The starting design was a 112-residue nanobody set against a mostly helical, lysine- and arginine-rich patch of the regulatory protein GemA from Thermodesulfobacteriota. All structures and binding effects described here were computed, not measured.

Target sequence: MDRNAMLAKIHIGRKTMGWDEDAYRDVLRGRYGVDSAAKLKPADLADMCAYLAGQGVSFKPAAKAKEKARWYAIPDRTPHCQQKRYIAALWRALGWKASGLDTRCKKQFGVDKFLWLHDQDKLQILAKDLHNRCKKRGIDPTPC

Starting nanobody: EVQLVESGGGLVQAGGSLRLSCVASGIISDDNVMAWYRQPPGNERDWVATIYGSRKVYADSVKGRFTVSRDNAKNTLYLQMNSLEPEDTATYYCWDSLRDIWGQGTLVTVSS

Predicted complex (target, then binder):
Amino acid sequence: MDRNAMLAKIHIGRKTMGWDEDAYRDVLRGRYGVDSAAKLKPADLADMCAYLAGQGVSFKPAAKAKEKARWYAIPDRTPHCQQKRYIAALWRALGWKASGLDTRCKKQFGVDKFLWLHDQDKLQILAKDLHNRCKKRGIDPTPC
Amino acid sequence: EVQLVESGGGLVQAGGSLRLSCVASGIISDDNVMAWYRQPPGNERDWVATIYGSRKVYADSVKGRFTVSRDNAKNTLYLQMNSLEPEDTATYYCWDSLRDIWGQGTLVTVSS
């Protein structure tokens, strides 16, 4: 793996872990005896990347603008699309991953994909439950 | 820690009825989505019914035969199963959305 690529992963990991400058340098000193990632040998760079991955750091860049614009893409002609967009907005406002909405539909109604949920009564149960959860947290979701 | 305990399963002949209970060791309320699932022998867990406040929804295979209900004073979810068929044979589980927990299940066997 390219040295610059490993340094970029370490930068992502530092940001993800929320390490300030002092905490970051303490990790480098404690694990490798250096005060800068630029001084890490190739084996230490690989070890640092593995360490960060073991702490739960993902190294795939987030496509935030594209992801947010298509967080849960609901085409305009989808049955109940306005209600589904509202539900997705509530789910997002709760801070939950988009993939978790499919999991919830499976557990709650036995429907594998949220987009396949067309029963109005099931959609209303989901919307009311998420609305109440937002209210309890003081969250005011923005309709899209 | 809250637990869910299902009971009321057993052996019943086709055309018969059973009432399952799911007792929560903690408080349940109308704001809590709860559901019944069943797992036929050797098969995946299938959704049966969901309740939220006064709203109830059922799988197509049980509509008109099964009724889900809740008694919040007793912290108990019920499933009234009528006109039972051999295909209803399964271990029945309840699920609590508030705590994302399952009960250990109760076995229903419907003989032909």
């Amino acid at each position: 793996m390219d040295r610059n690529a490993m340094l970029a992963k370490i930068h992502i990991g530092r940001k993800t872990m929320g390490w300030d400058e002092d905490a970051y340098r303490d990790v480098l000193r404690g694990r490798y005896g250096v005060d800068s990632a630029a001084k890490l040998k190739p084996a230490d760079l690989a070890d640092m990347c593995a360490y960060l991955a073991g702490q739960g750091v993902s190294f795939k860049p987030a496509a935030k603008a594209k992801e947010k614009a298509r967080w849960y893409a609901i085409p305009d002609r989808t049955p109940h699309c306005q209600q589904k967009r509202y539900i997705a907005a509530l789910w997002r406002a709760l801070g939950w991953k988009a993939s978790g909405l499919d999991t919830r539909c499976k557990k709650q109604f036995g429907v594998d994909k949220f987009l396949w949920l067309h029963d109005q009564d099931k959609l209303q149960i989901l919307a009311k439950d998420l609305h109440n959860r937002c209210k309890k947290r003081g969250i005011d979701p923005t309709p899209c | 820690e809250v637990q869910l305990v299902e009971s009321g399963g057993g052996l019943v002949q086709a055309g018969g009825s059973l009432r399952l209970s799911c007792v929560a060791s903690g408080i349940i309320s109308d704001d809590n989505v709860m559901a019944w699932y069943r797992q036929p022998p050797g098969n995946e867990r299938d959704w049966v019914a969901t309740i939220y406040g006064s709203r109830k929804v059922y799988a197509d295979s049980v509509k008109g035969r099964f009724t889900v209900s809740r008694d919040n004073a007793k912290n108990t979810l019920y499933l009234q199963m009528n006109s039972l068929e051999p295909e209803d044979t399964a271990t029945y589980y309840c699920w609590d959305s508030l705590r994302d927990i399952w009960g250990q299940g109760t076995l229903v066997t419907v003989s032909s």

Numbering runs sequentially along each chain, without an antibody scheme. The nanobody's framework residues Tyr37 and Trp47 hydrogen-bonded to the target backbone between Lys106 and Gly110. CDR2 covered the target's Phe109 and Ile125, while CDR1 and CDR3 lay around its Lys107, Gln108 and Asp129. Each candidate was made by swapping nanobody residues in the template, meaning the best design so far, and was compared with it.

The first candidate had threonine in place of Val33 and arginine in place of Tyr52. Val33 had packed on the target's Gln108 and Asp129, while Tyr52 had lain against Ile125, Lys128 and Asp129 and hydrogen-bonded to Asn132. Predicted affinity fell below the template's, and no reliable pose emerged. Arginine may have been repelled by Lys128, but the swaps could not be judged separately.

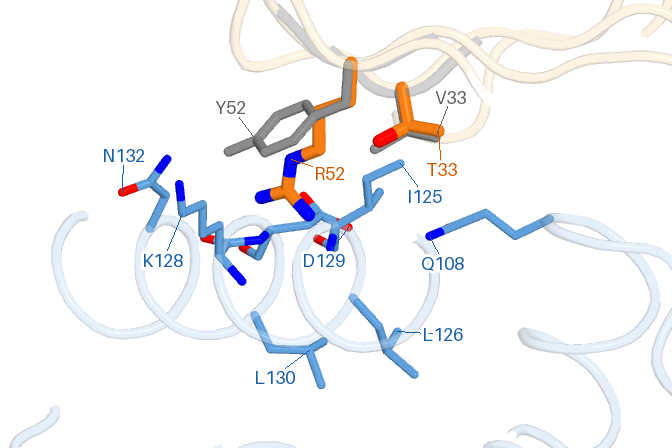
Arg52 and Thr33 overlaid on the earlier pose near the target's Gln108, Ile125, Lys128 and Asp129, with old side chains gray, new ones orange and target residues blue. Here and below, any dashes link polar atoms that lie close in one sampled model; the discussion ignores those that don't recur across predictions.

Next came asparagine in place of Ser97, a CDR3 residue that only grazed the target's Arg133. This made for a worse predicted binder, with an uncertain placement. The serine's sparse contact did not explain the loss.

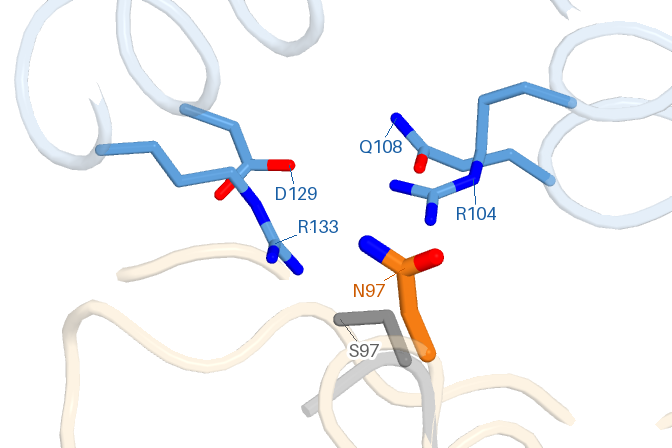
Asparagine in place of Ser97, overlaid on the earlier pose near the target's Arg104, Gln108 and Arg133.

Another candidate put valine in place of Tyr52, on the target's Ile125 to Asn132 stretch, and leucine in place of Ser97, beside Arg133. Its modelled interface was likely worse than the template's, and no pose was dependable. Losing the ring or bringing a greasy group near charged residues could each have been responsible.

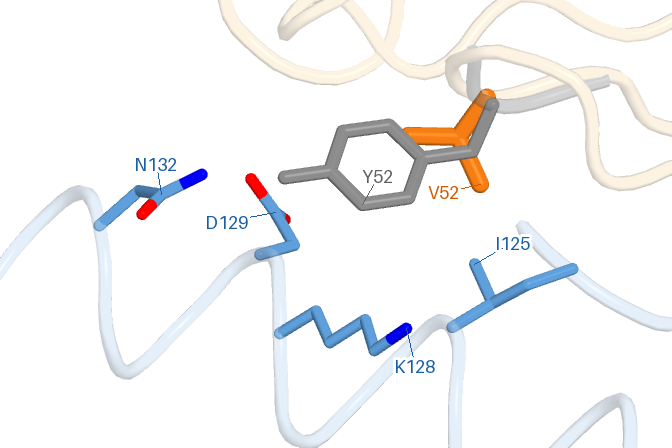
Valine in place of Tyr52, overlaid on the earlier pose near the target's Ile125, Lys128, Asp129 and Asn132.

Leucine in place of Arg55 was then paired with aspartate in place of Ser97, again beside the target's Arg133. Arg55, in CDR2, had formed a salt bridge with the target's Asp121, hydrogen-bonded to Gln124 and packed on Ile125, but sat near the like-charged Lys128. In the model this looked like an improvement, and it became the template. Leu55 packed on Gln124, Ile125 and Lys128. Asp97 formed salt bridges with Arg104 and Arg133 and a hydrogen bond with Gln108, despite nearby Asp129. Both swaps plausibly suited a positive surface, though neither was tested alone.

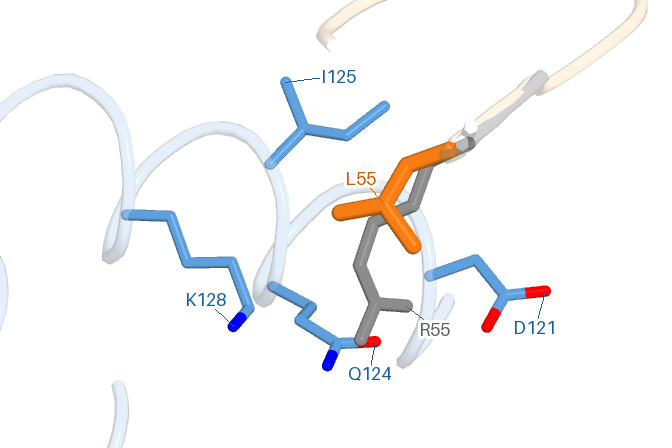
Leucine in place of Arg55, with the target's Asp121, Gln124, Ile125 and Lys128.

The next swaps were leucine in place of Val33, which rested on the target's Gln108 and Asp129, and alanine in place of Val57, which nestled among Phe109, Asp121, Lys122 and Ile125. Predicted affinity worsened sharply, leaving no trustworthy pose. Leucine may have crowded its site, or alanine may have left a gap.

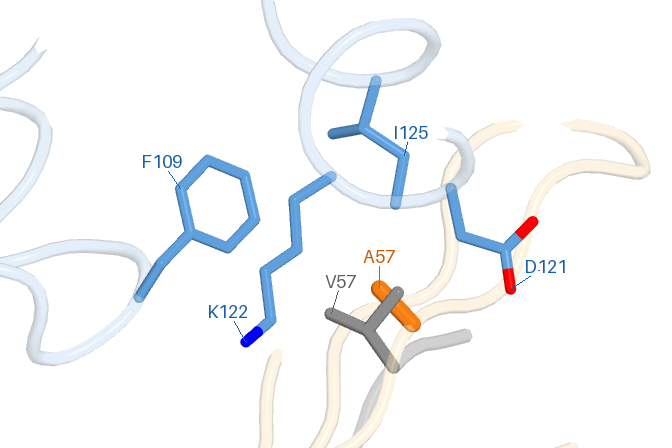
Alanine in place of Val57, with the target's Phe109, Asp121, Lys122 and Ile125.

Tyrosine in place of Val57, at that same site, was combined with glutamate in place of Asp97, the partner of the target's Arg104 and Arg133. The computed complex was far less stable, and its geometry unresolved. Charge was preserved, so added bulk at either position was a possible cause.

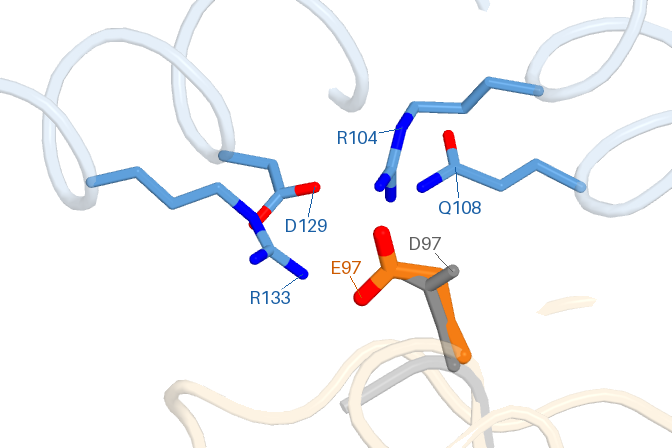
Glutamate in place of Asp97, overlaid on the earlier pose near the target's Arg104, Gln108 and Arg133.

Asparagine in place of Thr50 altered a CDR2 residue that hydrogen-bonded to the backbone of the target's Gln108 and packed on Phe109. Modelled affinity was greatly diminished, with no convincing pose. Threonine's compact pairing of a hydroxyl and a methyl probably served both contacts in a way an amide could not.

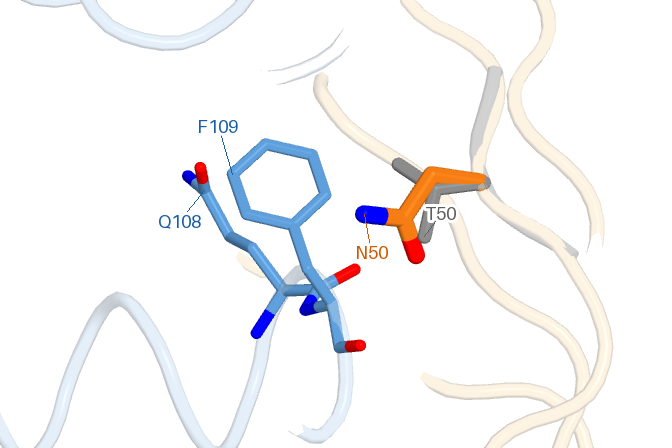
Asparagine in place of Thr50, overlaid on the earlier pose beside the target's Gln108 and Phe109.

In CDR1, threonine was tried in place of Asp31, which had a salt bridge to the target's Lys136. The predicted result was an essentially unchanged binder, and the template kept its aspartate. Thr31 packed on Asn132 instead, suggesting that the salt bridge contributed little or that the new contact offset its loss.

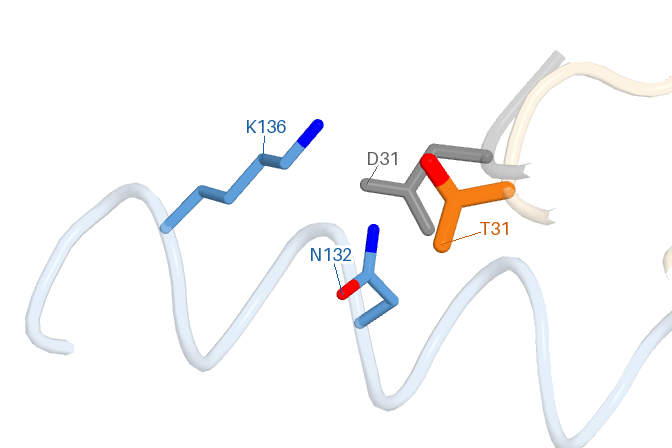
Threonine in place of Asp31, with the target's Asn132 and Lys136.

Valine in place of Ala35 changed a CDR1 position with no consistent target contact. The computed interface was likely better than the template's, and the swap was carried forward. Val35 just brushed the target's Lys107 and Gln108. It may have filled a small space or steadied its neighbors, but such light contact did not settle the reason.

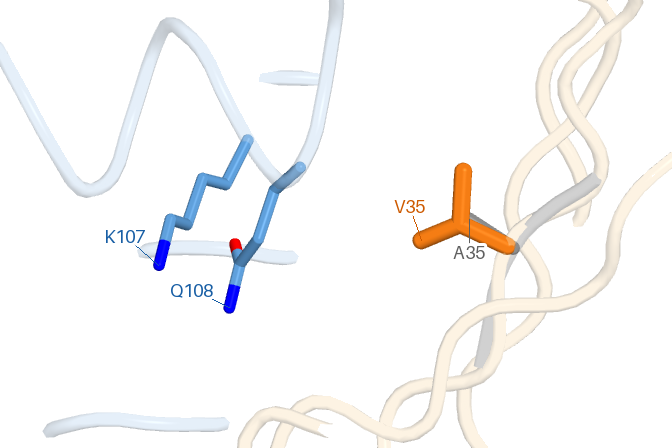
Valine in place of Ala35, with the target's Lys107 and Gln108.

Phenylalanine then went in place of Leu55, which lay on the target's Gln124, Ile125 and Lys128. By prediction this looked like a long step backward, and the nanobody found no clear placement. Since arginine and leucine had both been accommodated, the broad, rigid ring was perhaps the wrong shape.

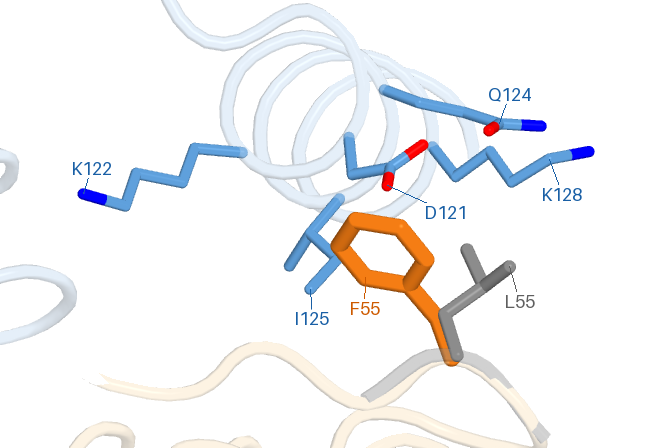
Phenylalanine in place of Leu55, overlaid on the earlier pose near the target's Gln124, Ile125 and Lys128.

Tyrosine in place of Asp97 changed the residue bridging the target's Arg104 and Arg133. Expected affinity dropped steeply, without a credible pose. A bulky neutral ring could not form those salt bridges and may not have fitted between the arginines.

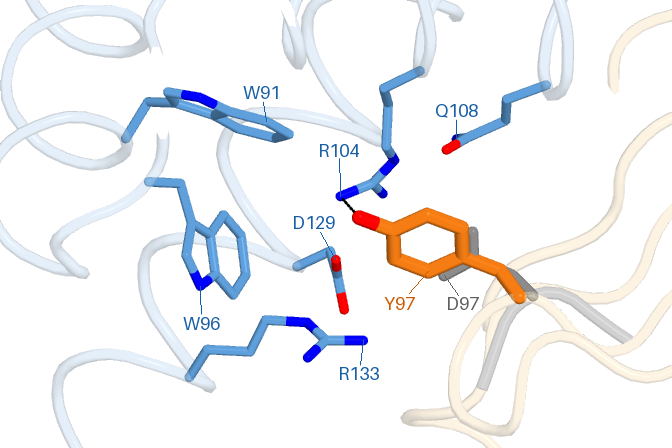
Tyrosine in place of Asp97, with the target's Arg104, Gln108, Asp129 and Arg133.

Glutamate in place of Asp100 lengthened a CDR3 side chain that had a salt bridge to the target's Lys107. The modelled complex was far more stable, and this became the template. Glu100 paired with Arg104 instead. Asp97 also gained packing and a backbone hydrogen bond with Arg104, and regained a hydrogen bond to Gln108. The extra reach seemed to let both acids gather around one arginine.

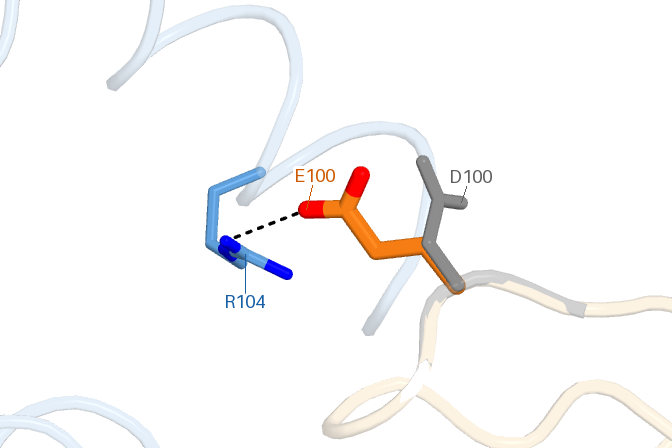
Glutamate in place of Asp100 beside the target's Arg104, with the old binder overlaid on the new pose.

The following candidate had valine in place of Thr50, by the target's Gln108 and Phe109, and phenylalanine in place of Tyr52, which still packed on Ile125, Lys128 and Asp129. Predicted affinity fell far below the template's, and the pose was undetermined. Each swap removed a hydroxyl. Losing Thr50's bond to the target backbone would fit the asparagine result, but was not isolated here.

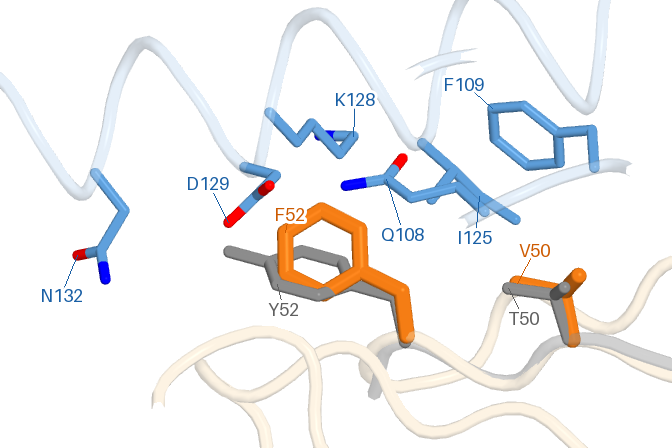
Val50 and Phe52 overlaid on the earlier pose near the target's Gln108, Phe109, Ile125 and Lys128.

Phenylalanine in place of Tyr52 was also paired with histidine in place of Val57, between the target's Phe109 and Ile125. This made for a much worse predicted binder with no settled pose. Histidine may have fitted the valine's site poorly, although the missing tyrosine hydroxyl could also have mattered.

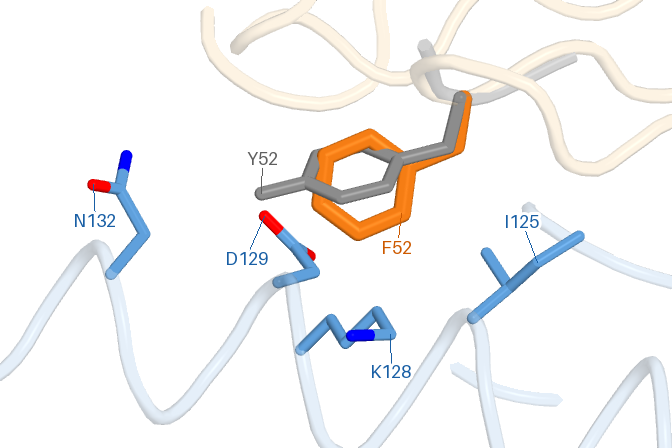
Phenylalanine in place of Tyr52, overlaid on the earlier pose near the target's Ile125, Lys128, Asp129 and Asn132.

Proline in place of Tyr52 tested that residue's packing on the target's Ile125, Lys128 and Asp129 without a second swap. The modelled interface was likely far worse, and could not be placed reliably. Proline removed the aromatic surface and may also have distorted CDR2.

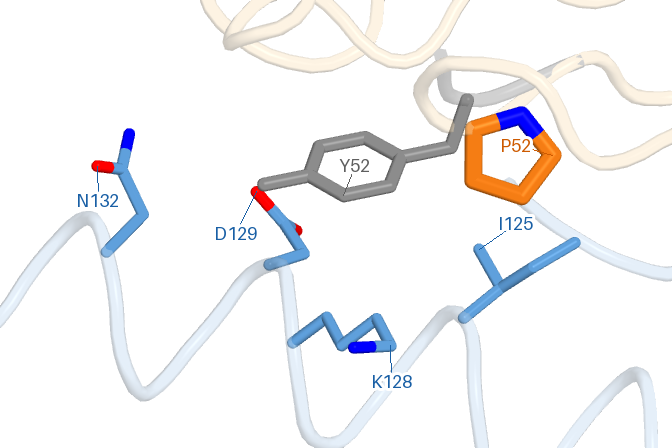
Proline in place of Tyr52, overlaid on the earlier pose near the target's Ile125, Lys128 and Asp129.

Glutamine in place of Asp97 changed a residue now engaged with the target's Arg104, Gln108 and Arg133. Computationally, it looked like a major setback. Gln97 packed on Arg104 and hydrogen-bonded to Arg133, but the salt bridges vanished, as did Glu100's to Arg104. A short, charged side chain apparently held this network together.

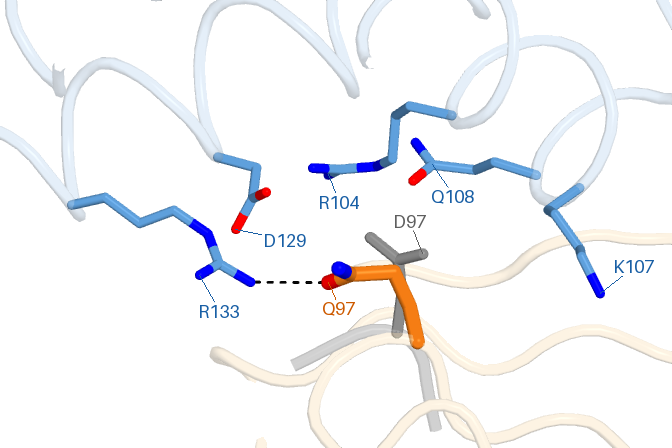
Glutamine in place of Asp97, with the target's Arg104, Gln108, Asp129 and Arg133.

The best design carried Val35, Leu55, Asp97 and Glu100. It had a confidently modelled interface and was predicted to bind far better than the start.

Final nanobody: EVQLVESGGGLVQAGGSLRLSCVASGIISDDNVMVWYRQPPGNERDWVATIYGSLKVYADSVKGRFTVSRDNAKNTLYLQMNSLEPEDTATYYCWDDLREIWGQGTLVTVSS

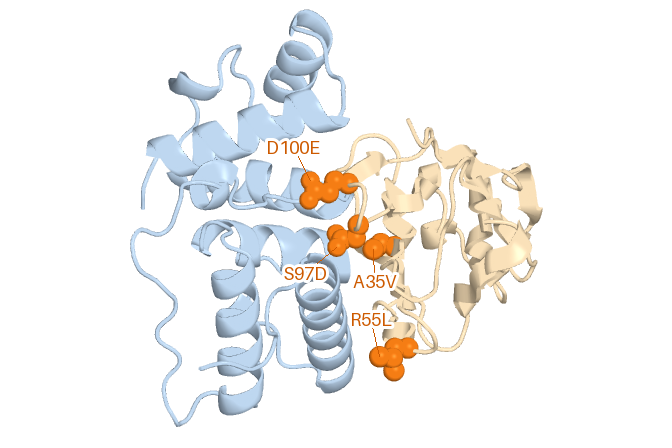
The final complex, with the target pale blue, the nanobody pale orange and side chains differing from the start as orange spheres.

For this target, the predictions favor an acidic CDR3, with a short aspartate at nanobody position 97 between the target's Arg104 and Arg133, and a longer glutamate at 100 reaching Arg104. They favor leucine at 55 and Tyr52 along the Ile125 helix, Thr50 against the Gln108 backbone, and valine at 35. Val33 and Val57 are best kept, though they were changed only in pairs. Tyr37, Trp47 and Trp95 made contacts around the target's Lys107 and Gln108 but went untested, while position 31 tolerated threonine. The predictions argue against neutral replacements for Asp97, phenylalanine at 55, asparagine at 50 and proline at 52.